# Reading an antibody interface with a Pseudomonas SRPBCC protein

The starting design is an antibody Fv set against an SRPBCC family protein from an unclassified Pseudomonas, possibly just one domain of it. All structures here are computer models, and their effects on binding are predicted, not measured.

Target sequence: MLEQSVAEIYIEAPINAVYDYATQPEHWPQWHPTSLRADVGDGGTPASDVQFVEVVDLMGVELTLNHRVVLDERPLAFATQFTSSKGQGSVRYDLHHQGTGTLFKRTLTYELNEPLPKLNVRMRDISAQAMANLQRRVEALRGA

Starting design: VH: QVQLVQSGAEVKKPGSSVKVSCKASGGSFVNHIYSWVRQAPGQGLEWMGSIFTFLNFANYAQKFQGRVTITADESTSTAYMELSSLRSEDTAVYYCARKGKVDGDHWGQGTLVTVSS VL: DIQMTQSPSSVSASVGDRVTITCRASQGIDDDLNWYQQKPGKAPKLLIYAASYRASGVPSRFSGSGSGTDFTLTISSLQPEDFATYYCQQTDGPKTFGQGTKVEIK

Predicted structure:
């Protein structure tokens, strides 16, 4: 069964600053609570068709996510597709100007090989915490 | 620098309980996963469980289910592991570890718990 | 639970030697495997994650390979600081470690 988690947050920072911070996978452990490590090789924001590895902790299982970038339209949109031993999915960022800041939207779409009870509720809580962390991190960098 | 400092060594009698603390300094406590791993003298490593502080949710190894409780206190940046109904084979060094973010995994110094009559 | 079997249980080796340690899982775990190094009286240290990626600060003489059920840690040229016990750990299910491989000076 295909599941989806959509989260949105306003960030008081310029759209390019939000995009450039959020789309560098080696930053993901800094704001996404279940992201442990990512290796993009050269670092920075990967371009379309670049593949990279992220390790996440999904409720006690450390999964290797093999990502491929499928969209890199700076500063408005970024997306990857990923596979792992337990399922596959995609993550998509959509950004647009709002007032003096940025509205940031993250859409996670995933399908597990074996369904896990209550994962959709937990994933919603994880996504909400990730959005709050991203907001704080980007705004702190701009304030400095 | 993130540092994990554990409570001191303890000597316990069979049938009692022990609660080991792991205080974190540096960084945000709530955004991390803390694991407990033990090692009996001369033996290998054994994962006991982990707490996802951002969810207030703990996951336990089947072997310890029912005897172990892992908790966290955000106000003091401290994770706890409590093991009940102690037996002599529970004598071990107990480690806490914070799973890696930017600068890799962090481990506490270990806490020796000795269970003897 | 997924059982992890390491071999050998110990290795006697000299500085400069190539050391190979293997780890076998009781079922397929894809590349969800870590390698740890532990020195006496110290906490374990992560060397390799996702079967083949070196953790930050780990020397290039350490390499990991394998997927599925068979995994290898290789130390290409043993150094004095590498005498330690090495553990594999699977993360595909509830975490379990191999029994360890002690690398000793010859």
């Amino acid at each position: 069964m295909l599941e989806q988690s959509v989260a949105e947050i306003y960030i008081e920072a310029p759209i390019n600053a939000v995009y450039d911070y959020a789309t560098q996978p080696e930053h993901w452990p800094q704001w996404h609570p279940t992201s442990l490590r990512a290796d993009v090789g050269d670092g920075g924001t990967p371009a379309s068709d670049v593949q990279f590895v992220e390790v996440v902790d999904l409720m006690g299982v450390e999964l290797t996510l093999n990502h491929r970038v499928v969209l890199d339209e700076r500063p408005l949109a970024f997306a990857t597709q990923f596979t792992s031993s337990k399922g596959q999915g995609s993550v998509r960022y959509d950004l647009h100007h709002q007032g003096t800041g940025t509205l940031f939207k993250r859409t996670l779409t995933y399908e597990l090989n074996e369904p896990l009870p209550k994962l959709n509720v937990r994933m919603r809580d994880i996504s909400a915490q990730a959005m709050a962390n991203l907001q704080r991190r980007v705004e702190a960098l701009r304030g400095a | 620098q993130v540092q994990l400092v554990q409570s001191g060594a303890e000597v316990k009698k069979p049938g009692s309980s022990v609660k080991v603390s792991c205080k974190a300094s540096g960084g945000s406590f709530v955004n991390h996963i803390y694991s407990w791993v033990r090692q009996a003298p001369g033996q290998g490593l054994e994962w006991m469980g982990s707490i996802f502080t951002f969810l207030n949710f703990a996951n336990y190894a089947q072997k310890f289910q029912g005897r172990v409780t892992i908790t966290a206190d955000e106000s003091t940046s401290t994770a706890y592991m409590e093991l009940s109904s102690l037996r002599s084979e529970d004598t071990a060094v107990y480690y806490c570890a914070r799973k890696g973010k930017v600068d890799g995994d962090h481990w506490g110094q270990g806490t020796l718990v000795t269970v003897s009559s | 639970d997924i059982q992890m079997t390491q071999s050998p249980s110990s290795v006697s080796a000299s500085v400069g030697d190539r050391v190979t340690i293997t780890c076998r899982a009781s079922q397929g775990i894809d590349d969800d495997l870590n390698w740890y190094q532990q020195k006496p009286g110290k906490a374990p240290k992560l060397l390799i994650y996702a079967a083949s990626y070196r953790a930050s600060g780990v020397p290039s003489r350490f390499s990991g390979s394998g997927s599925g059920t068979d995994f290898t840690l290789t130390i290409s040229s043993l150094q004095p600081e590498d005498f330690a016990t090495y553990y594999c750990q699977q993360t595909d299910g509830p975490k379990t470690f191999g029994q360890g491989t002690k690398v000793e000076i010859k």

H: and L: mark the antibody's heavy and light chains, numbered sequentially along each. Residues without a prefix belong to the target.

CDR-H2 lays hydrophobic side chains against Pro33, Met59 and Ile126, while CDR-H3 reaches the stretch from Pro29 to Arg37. The light chain lies across the target's strands, hydrogen bonding to Glu62 and Thr64, and touches the loop carrying Ser85 and Lys86. Each mutant is compared with the baseline, the best design so far.

## The third CDRs and the CDR-H2 patch

Problem: What happens when H:Gly100Ala in CDR-H3 is combined with L:Thr91Leu in CDR-L3?

Solution: The result is a large predicted loss. In the baseline, H:Gly100 grazes Leu36 and Arg37, and L:Thr91 rests on Glu62, hydrogen bonding to its backbone. The mutant cannot be placed reliably on the target. Either larger side chain might crowd the interface, but their effects cannot be separated.

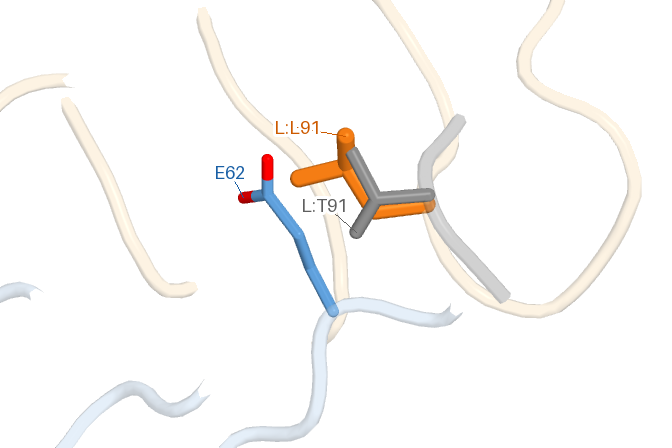
L:Thr91Leu beside Glu62, with the old side chain in gray, the new one in orange and the target in blue. In every panel, a dashed line is a polar contact in that particular model; only those that persist from model to model count as bonds in the text.

Problem: How does H:Phe54Trp, in CDR-H2, fare?

Solution: It is expected to hurt. Phenylalanine touches Pro33, Thr34 and Ile126, spanning a loop and a helix, whereas tryptophan keeps only Pro33. The larger ring probably fits poorly between them.

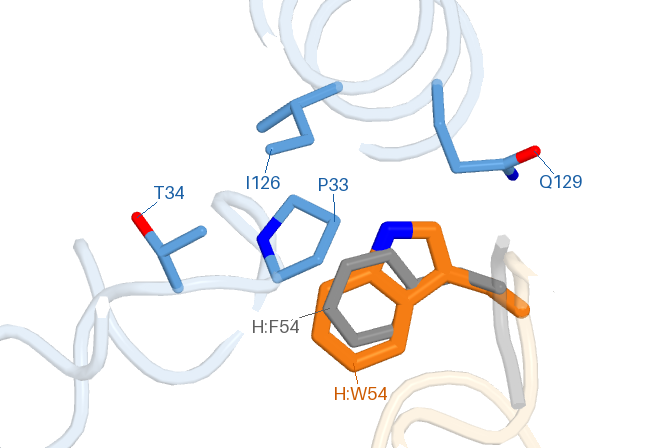
H:Phe54Trp with Pro33, Thr34, Ile126 and Gln129.

Problem: What about tryptophan farther along that loop, H:Phe57Trp?

Solution: The modelled interface deteriorates. Both rings lie against Met59 and Arg122, but the neighbors change. H:Phe52 loses Gly60, H:Leu55 loses Met59, and H:Phe54 trades Thr34 for Gln129. The added bulk may unsettle the patch.

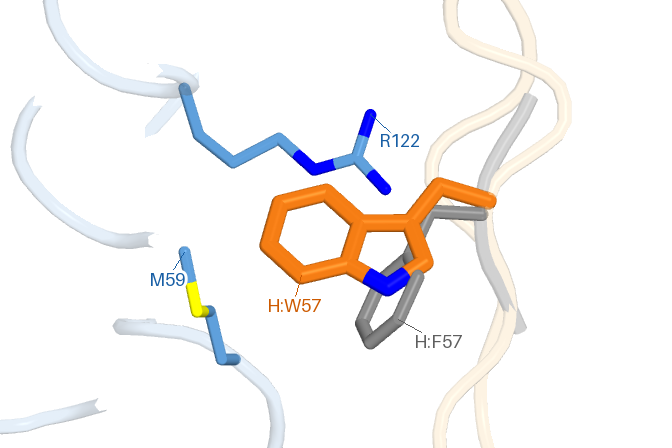
H:Phe57Trp with Met59 and Arg122.

Problem: And a flexible side chain there, H:Phe57Met?

Solution: Predicted binding is about the same. Methionine keeps the contacts with Met59 and Arg122, so an aromatic ring seems unnecessary. Neighbors rearrange here too, with H:Phe52 leaving Asp57, Met59 and Gly60 for Pro33, so rearrangement alone cannot explain the tryptophan result.

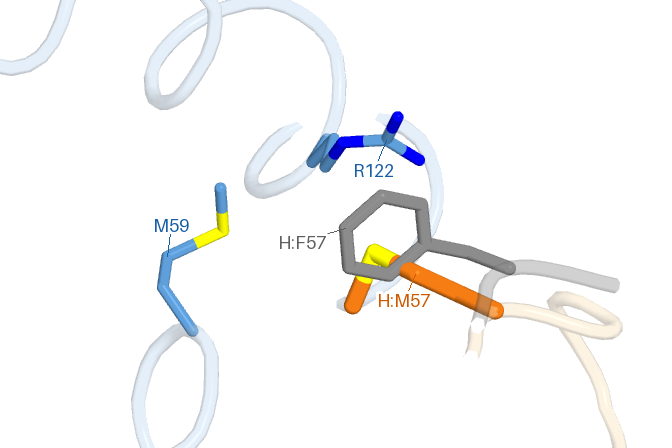
H:Phe57Met with Met59 and Arg122.

## Around the Arg37 strand

Problem: What does L:Tyr49Asn do in the light-chain framework?

Solution: It brings a predicted loss. Tyrosine covers Arg37 and Val55, and the small asparagine gives that up for a hydrogen bond to Glu62. The salt bridge from H:Asp105 to Arg37 also disappears. The new bond apparently cannot replace a broad ring and the charge pair beside it.

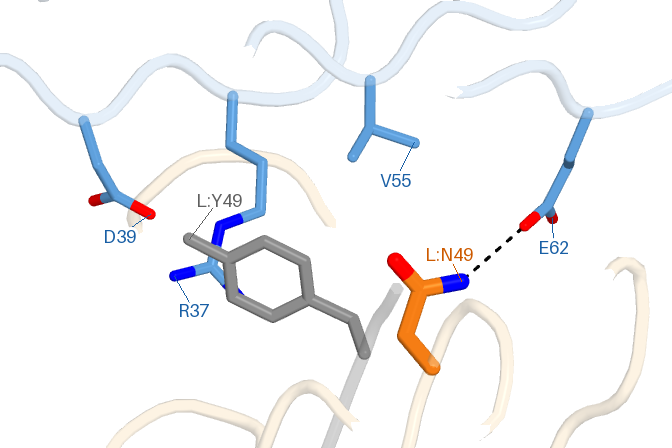
L:Tyr49Asn with Arg37, Asp39, Val55 and Glu62.

Problem: How does asparagine do in CDR-H3, as H:Val102Asn?

Solution: The modelled interface improves, and this mutant becomes the baseline. Valine simply leans on Gln30. Asparagine sits against Pro29, hydrogen bonds to the backbone of Glu26 and Ala38, and pairs its own main chain with that of Leu36. Its amide, which can both donate and accept hydrogen bonds, likely suits the accessible backbone here.

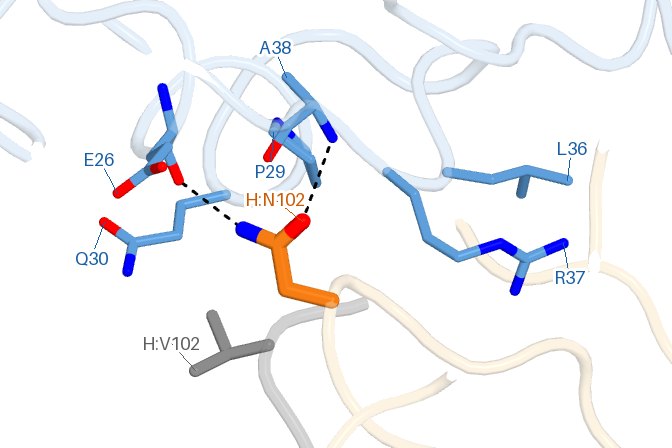
H:Val102Asn with Glu26, Pro29, Gln30, Leu36, Arg37 and Ala38.

## CDR-H2 and the light-chain loops

Problem: Does adding a hydroxyl through H:Phe57Tyr matter?

Solution: The prediction hardly moves. Tyrosine meets Met59 and Arg122 just as phenylalanine does, and its hydroxyl gains no hydrogen bond to the target. Phenylalanine stays.

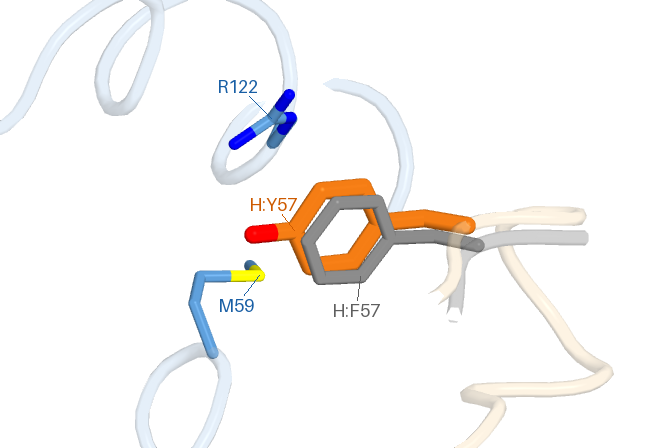
H:Phe57Tyr with Met59 and Arg122.

Problem: What follows from lengthening an acid in CDR-L1 with L:Asp31Glu?

Solution: This is a predicted gain, and it joins the baseline. Aspartate rests against Thr64, while glutamate only brushes Thr64 and Asn66. Extra reach toward the polar Asn66 could be useful, but such faint contacts do not explain the result.

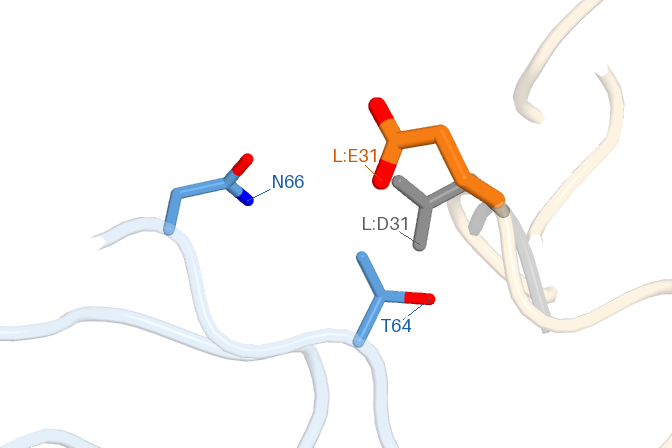
L:Asp31Glu with Thr64 and Asn66.

Problem: What comes of pairing L:Tyr53Leu in CDR-L2 with L:Asp92Asn in CDR-L3?

Solution: Together they leave predicted binding essentially unchanged. Leucine keeps tyrosine's contact with Val53 but loses Asp39. Asparagine replaces the salt bridge to Lys86 with a hydrogen bond, retaining the bond to Ser85 and its main-chain bond to Lys86. Neither mutation is kept.

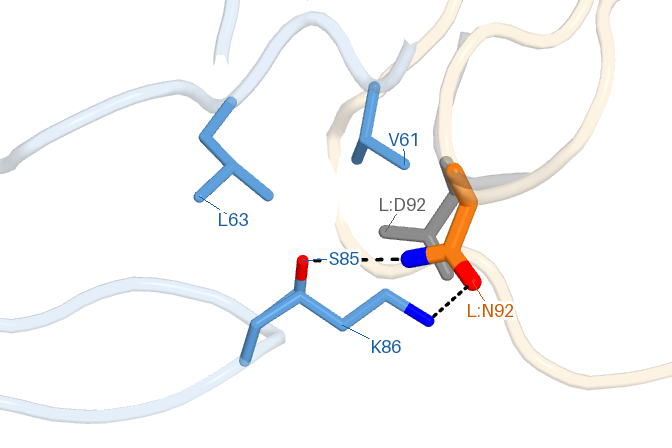
L:Asp92Asn with Val61, Leu63, Ser85 and Lys86.

Problem: What does L:Asp92Asn do alone?

Solution: It is neutral in the prediction. The amide again hydrogen bonds to Ser85 and Lys86, suggesting that polarity is enough without charge. By comparison, L:Tyr53Leu probably contributes little to the previous mutant.

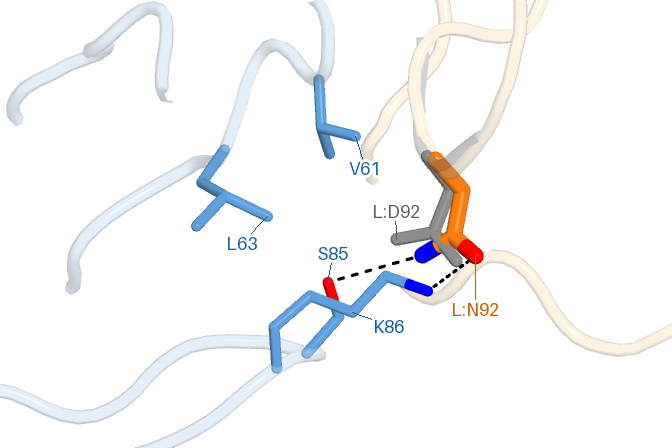
L:Asp92Asn beside Ser85 and Lys86, with Val61 and Leu63 also drawn.

## Charged contacts and hydrophobic packing

Problem: How do H:Lys99Pro in CDR-H3 and L:Ile29Val in CDR-L1 fare together?

Solution: The modelled interface is no better or worse. Lysine forms a salt bridge with Glu62 but also lies near the positive Arg37. Proline removes both attraction and repulsion, which may cancel, and still touches Leu36. Neither residue at L:29 contacts the target consistently. The baseline stands.

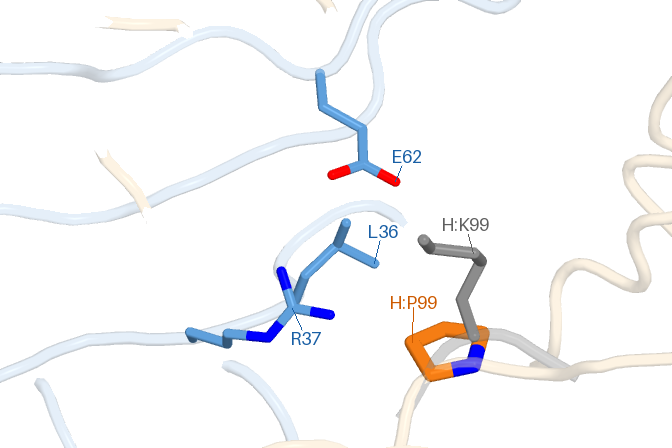
H:Lys99Pro with Leu36, Arg37 and Glu62.

Problem: What is the effect of H:Phe54Leu in CDR-H2 with L:Asp30Gly in CDR-L1?

Solution: The pair is expected to help, and both are carried forward. Leucine holds Pro33 and Ile126 and exchanges Thr34 for Gln129. H:Phe52 leaves Asp57 and Met59 for Pro33, Thr34 and Ile126, while H:Asn31 loses its hydrogen bond to Asn133. Glycine gives up most of aspartate's contact with Ser85. A smaller residue at H:54 may let the patch settle, consistent with tryptophan's predicted loss, but neither mutation can take the credit alone.

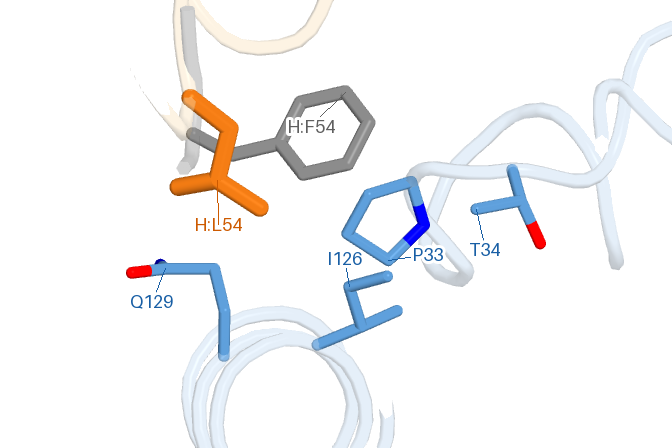
H:Phe54Leu with Pro33, Thr34, Ile126 and Gln129.

Problem: What if both third CDRs receive arginine, through H:Asp105Arg and L:Gly93Arg?

Solution: The modelled interface deteriorates sharply. H:Asp105 pairs with Arg37, whereas its replacement forms a salt bridge with Glu62 instead. L:Gly93 only skims Val61, but arginine there brings positive charge close to Lys86. Both mutations put cations in regions that already have them, a plausible cause, though their shares are unknown.

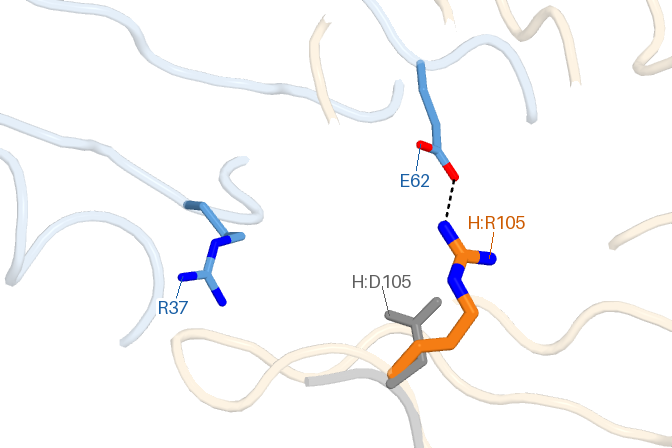
H:Asp105Arg with Arg37 and Glu62.

Problem: Does trimming CDR-H1 with H:Ile33Val make a difference?

Solution: No real change is predicted. Both branched side chains sit against Asp57, so isoleucine's extra carbon appears to add little. The baseline keeps isoleucine.

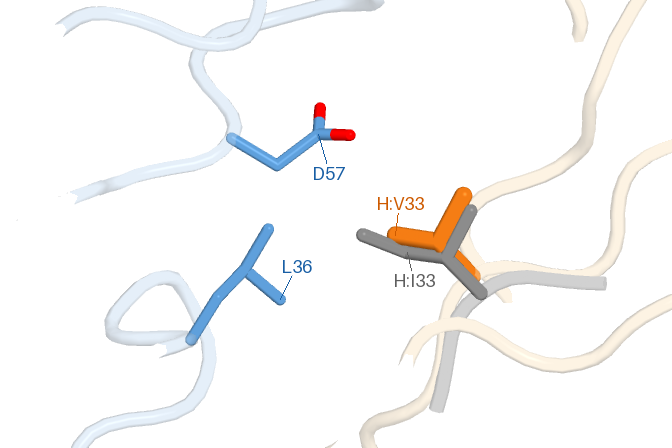
H:Ile33Val with Leu36 and Asp57.

## CDR-L3 and CDR-H3 along the target's backbone

Problem: How does L:Asp92Asn behave on the present baseline?

Solution: Once more, predicted binding holds steady. This time no side-chain hydrogen bond replaces the Lys86 salt bridge, although the bond to Ser85 and the main-chain bond to Lys86 persist. The charge again looks dispensable, but aspartate stays.

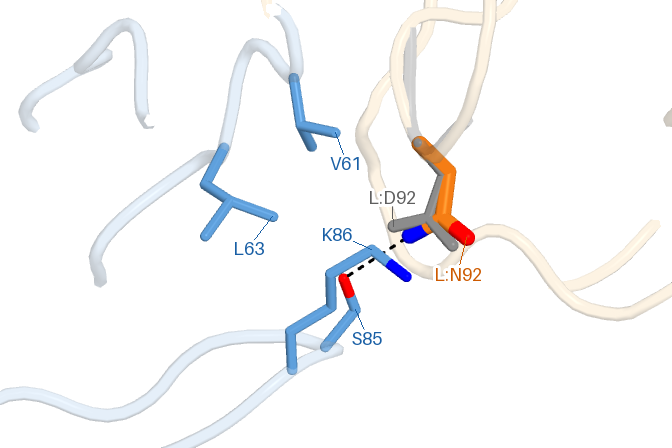
L:Asp92Asn with target residues Val61, Leu63, Ser85 and Lys86.

Problem: What results from H:Leu55Val in CDR-H2 together with L:Thr91Trp in CDR-L3?

Solution: They are expected to hurt badly. Valine keeps Met59 and Arg122 but no longer reaches Ile126. Tryptophan touches Val55, Glu62 and Leu63 and bonds through its main chain to Lys86, yet loses threonine's hydrogen bonds to the Glu62 backbone. Both mutants that enlarge L:91 show large predicted losses, which suggests limited room, although each carries a second mutation.

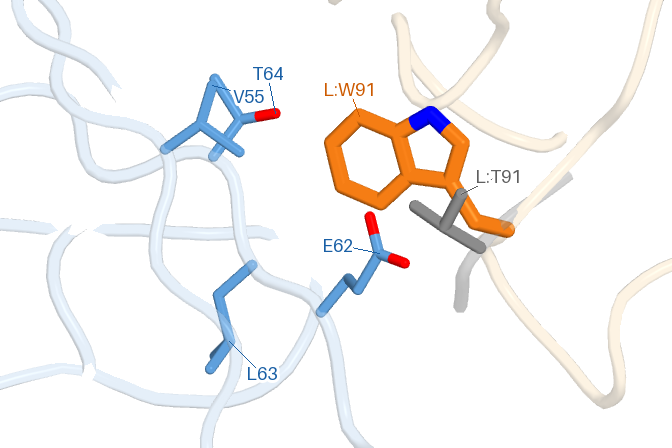
L:Thr91Trp with Val55, Glu62, Leu63 and Thr64.

Problem: What happens with phenylalanine in both CDR-H3 and the light framework, H:Lys101Phe and L:Tyr49Phe?

Solution: The prediction is a loss. Lysine hydrogen bonds to the backbone of Pro29, His32, Pro33 and Ser35, while phenylalanine merely lies against Pro29 and Gln30. The main-chain bonds from H:Asn102 to Leu36 and H:Asp103 to Arg37 also go. L:Phe49 preserves tyrosine's contacts with Arg37 and Val55, so the missing lysine is the likelier cause, though it is not tested alone.

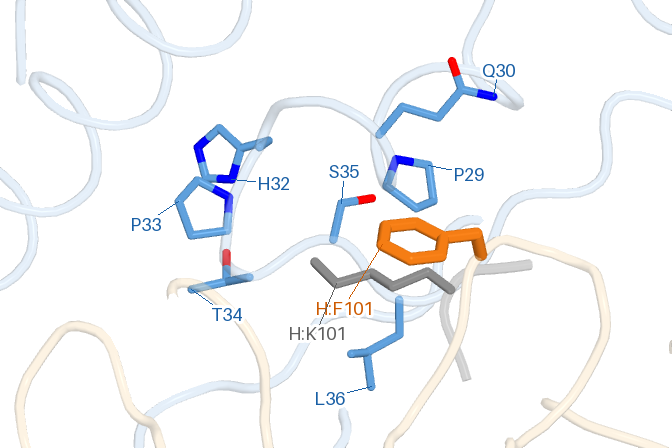
H:Lys101Phe with Pro29, Gln30, His32, Pro33, Thr34, Ser35 and Leu36.

## What the target asks of a binder

The best design carries H:Val102Asn, L:Asp31Glu, H:Phe54Leu and L:Asp30Gly. It shows a large predicted gain over the start, and its interface is modelled with confidence. In this model, L:Glu31 does hydrogen bond to Asn66.

Final design: VH: QVQLVQSGAEVKKPGSSVKVSCKASGGSFVNHIYSWVRQAPGQGLEWMGSIFTLLNFANYAQKFQGRVTITADESTSTAYMELSSLRSEDTAVYYCARKGKNDGDHWGQGTLVTVSS VL: DIQMTQSPSSVSASVGDRVTITCRASQGIGEDLNWYQQKPGKAPKLLIYAASYRASGVPSRFSGSGSGTDFTLTISSLQPEDFATYYCQQTDGPKTFGQGTKVEIK

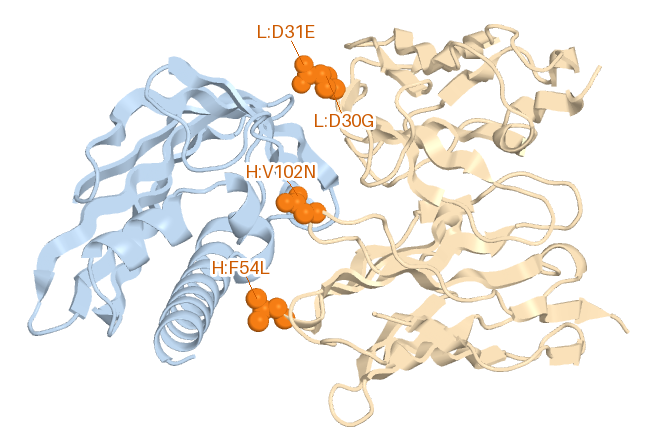
The whole final complex, with the target in pale blue, the binder in pale orange and side chains that differ from the start as orange spheres.

The predictions favor hydrogen-bonding side chains facing the target's backbone from Glu26 to Ala38: asparagine at H:102 and probably lysine at H:101. Around Arg37 they favor an aromatic ring at L:49 and, less certainly, an acid at H:105. Along the Glu62 strand, the preferred arrangement has a small threonine at L:91 and glutamate at L:31, with L:Asp32 bonding to Thr64 and Ser85.

The patch around Pro33, Met59 and Ile126 appears to suit moderately sized hydrophobic residues, with H:Phe52, H:Leu54 and H:Leu55 in the best design. There is predicted latitude at H:57 for phenylalanine, tyrosine or methionine, at H:33 for isoleucine or valine, and at L:92 for aspartate or asparagine.

The models argue against tryptophan at H:54 or H:57 and asparagine at L:49. From paired mutations only, they also caution against bulk at L:91 and new positive charge near Arg37 or Lys86.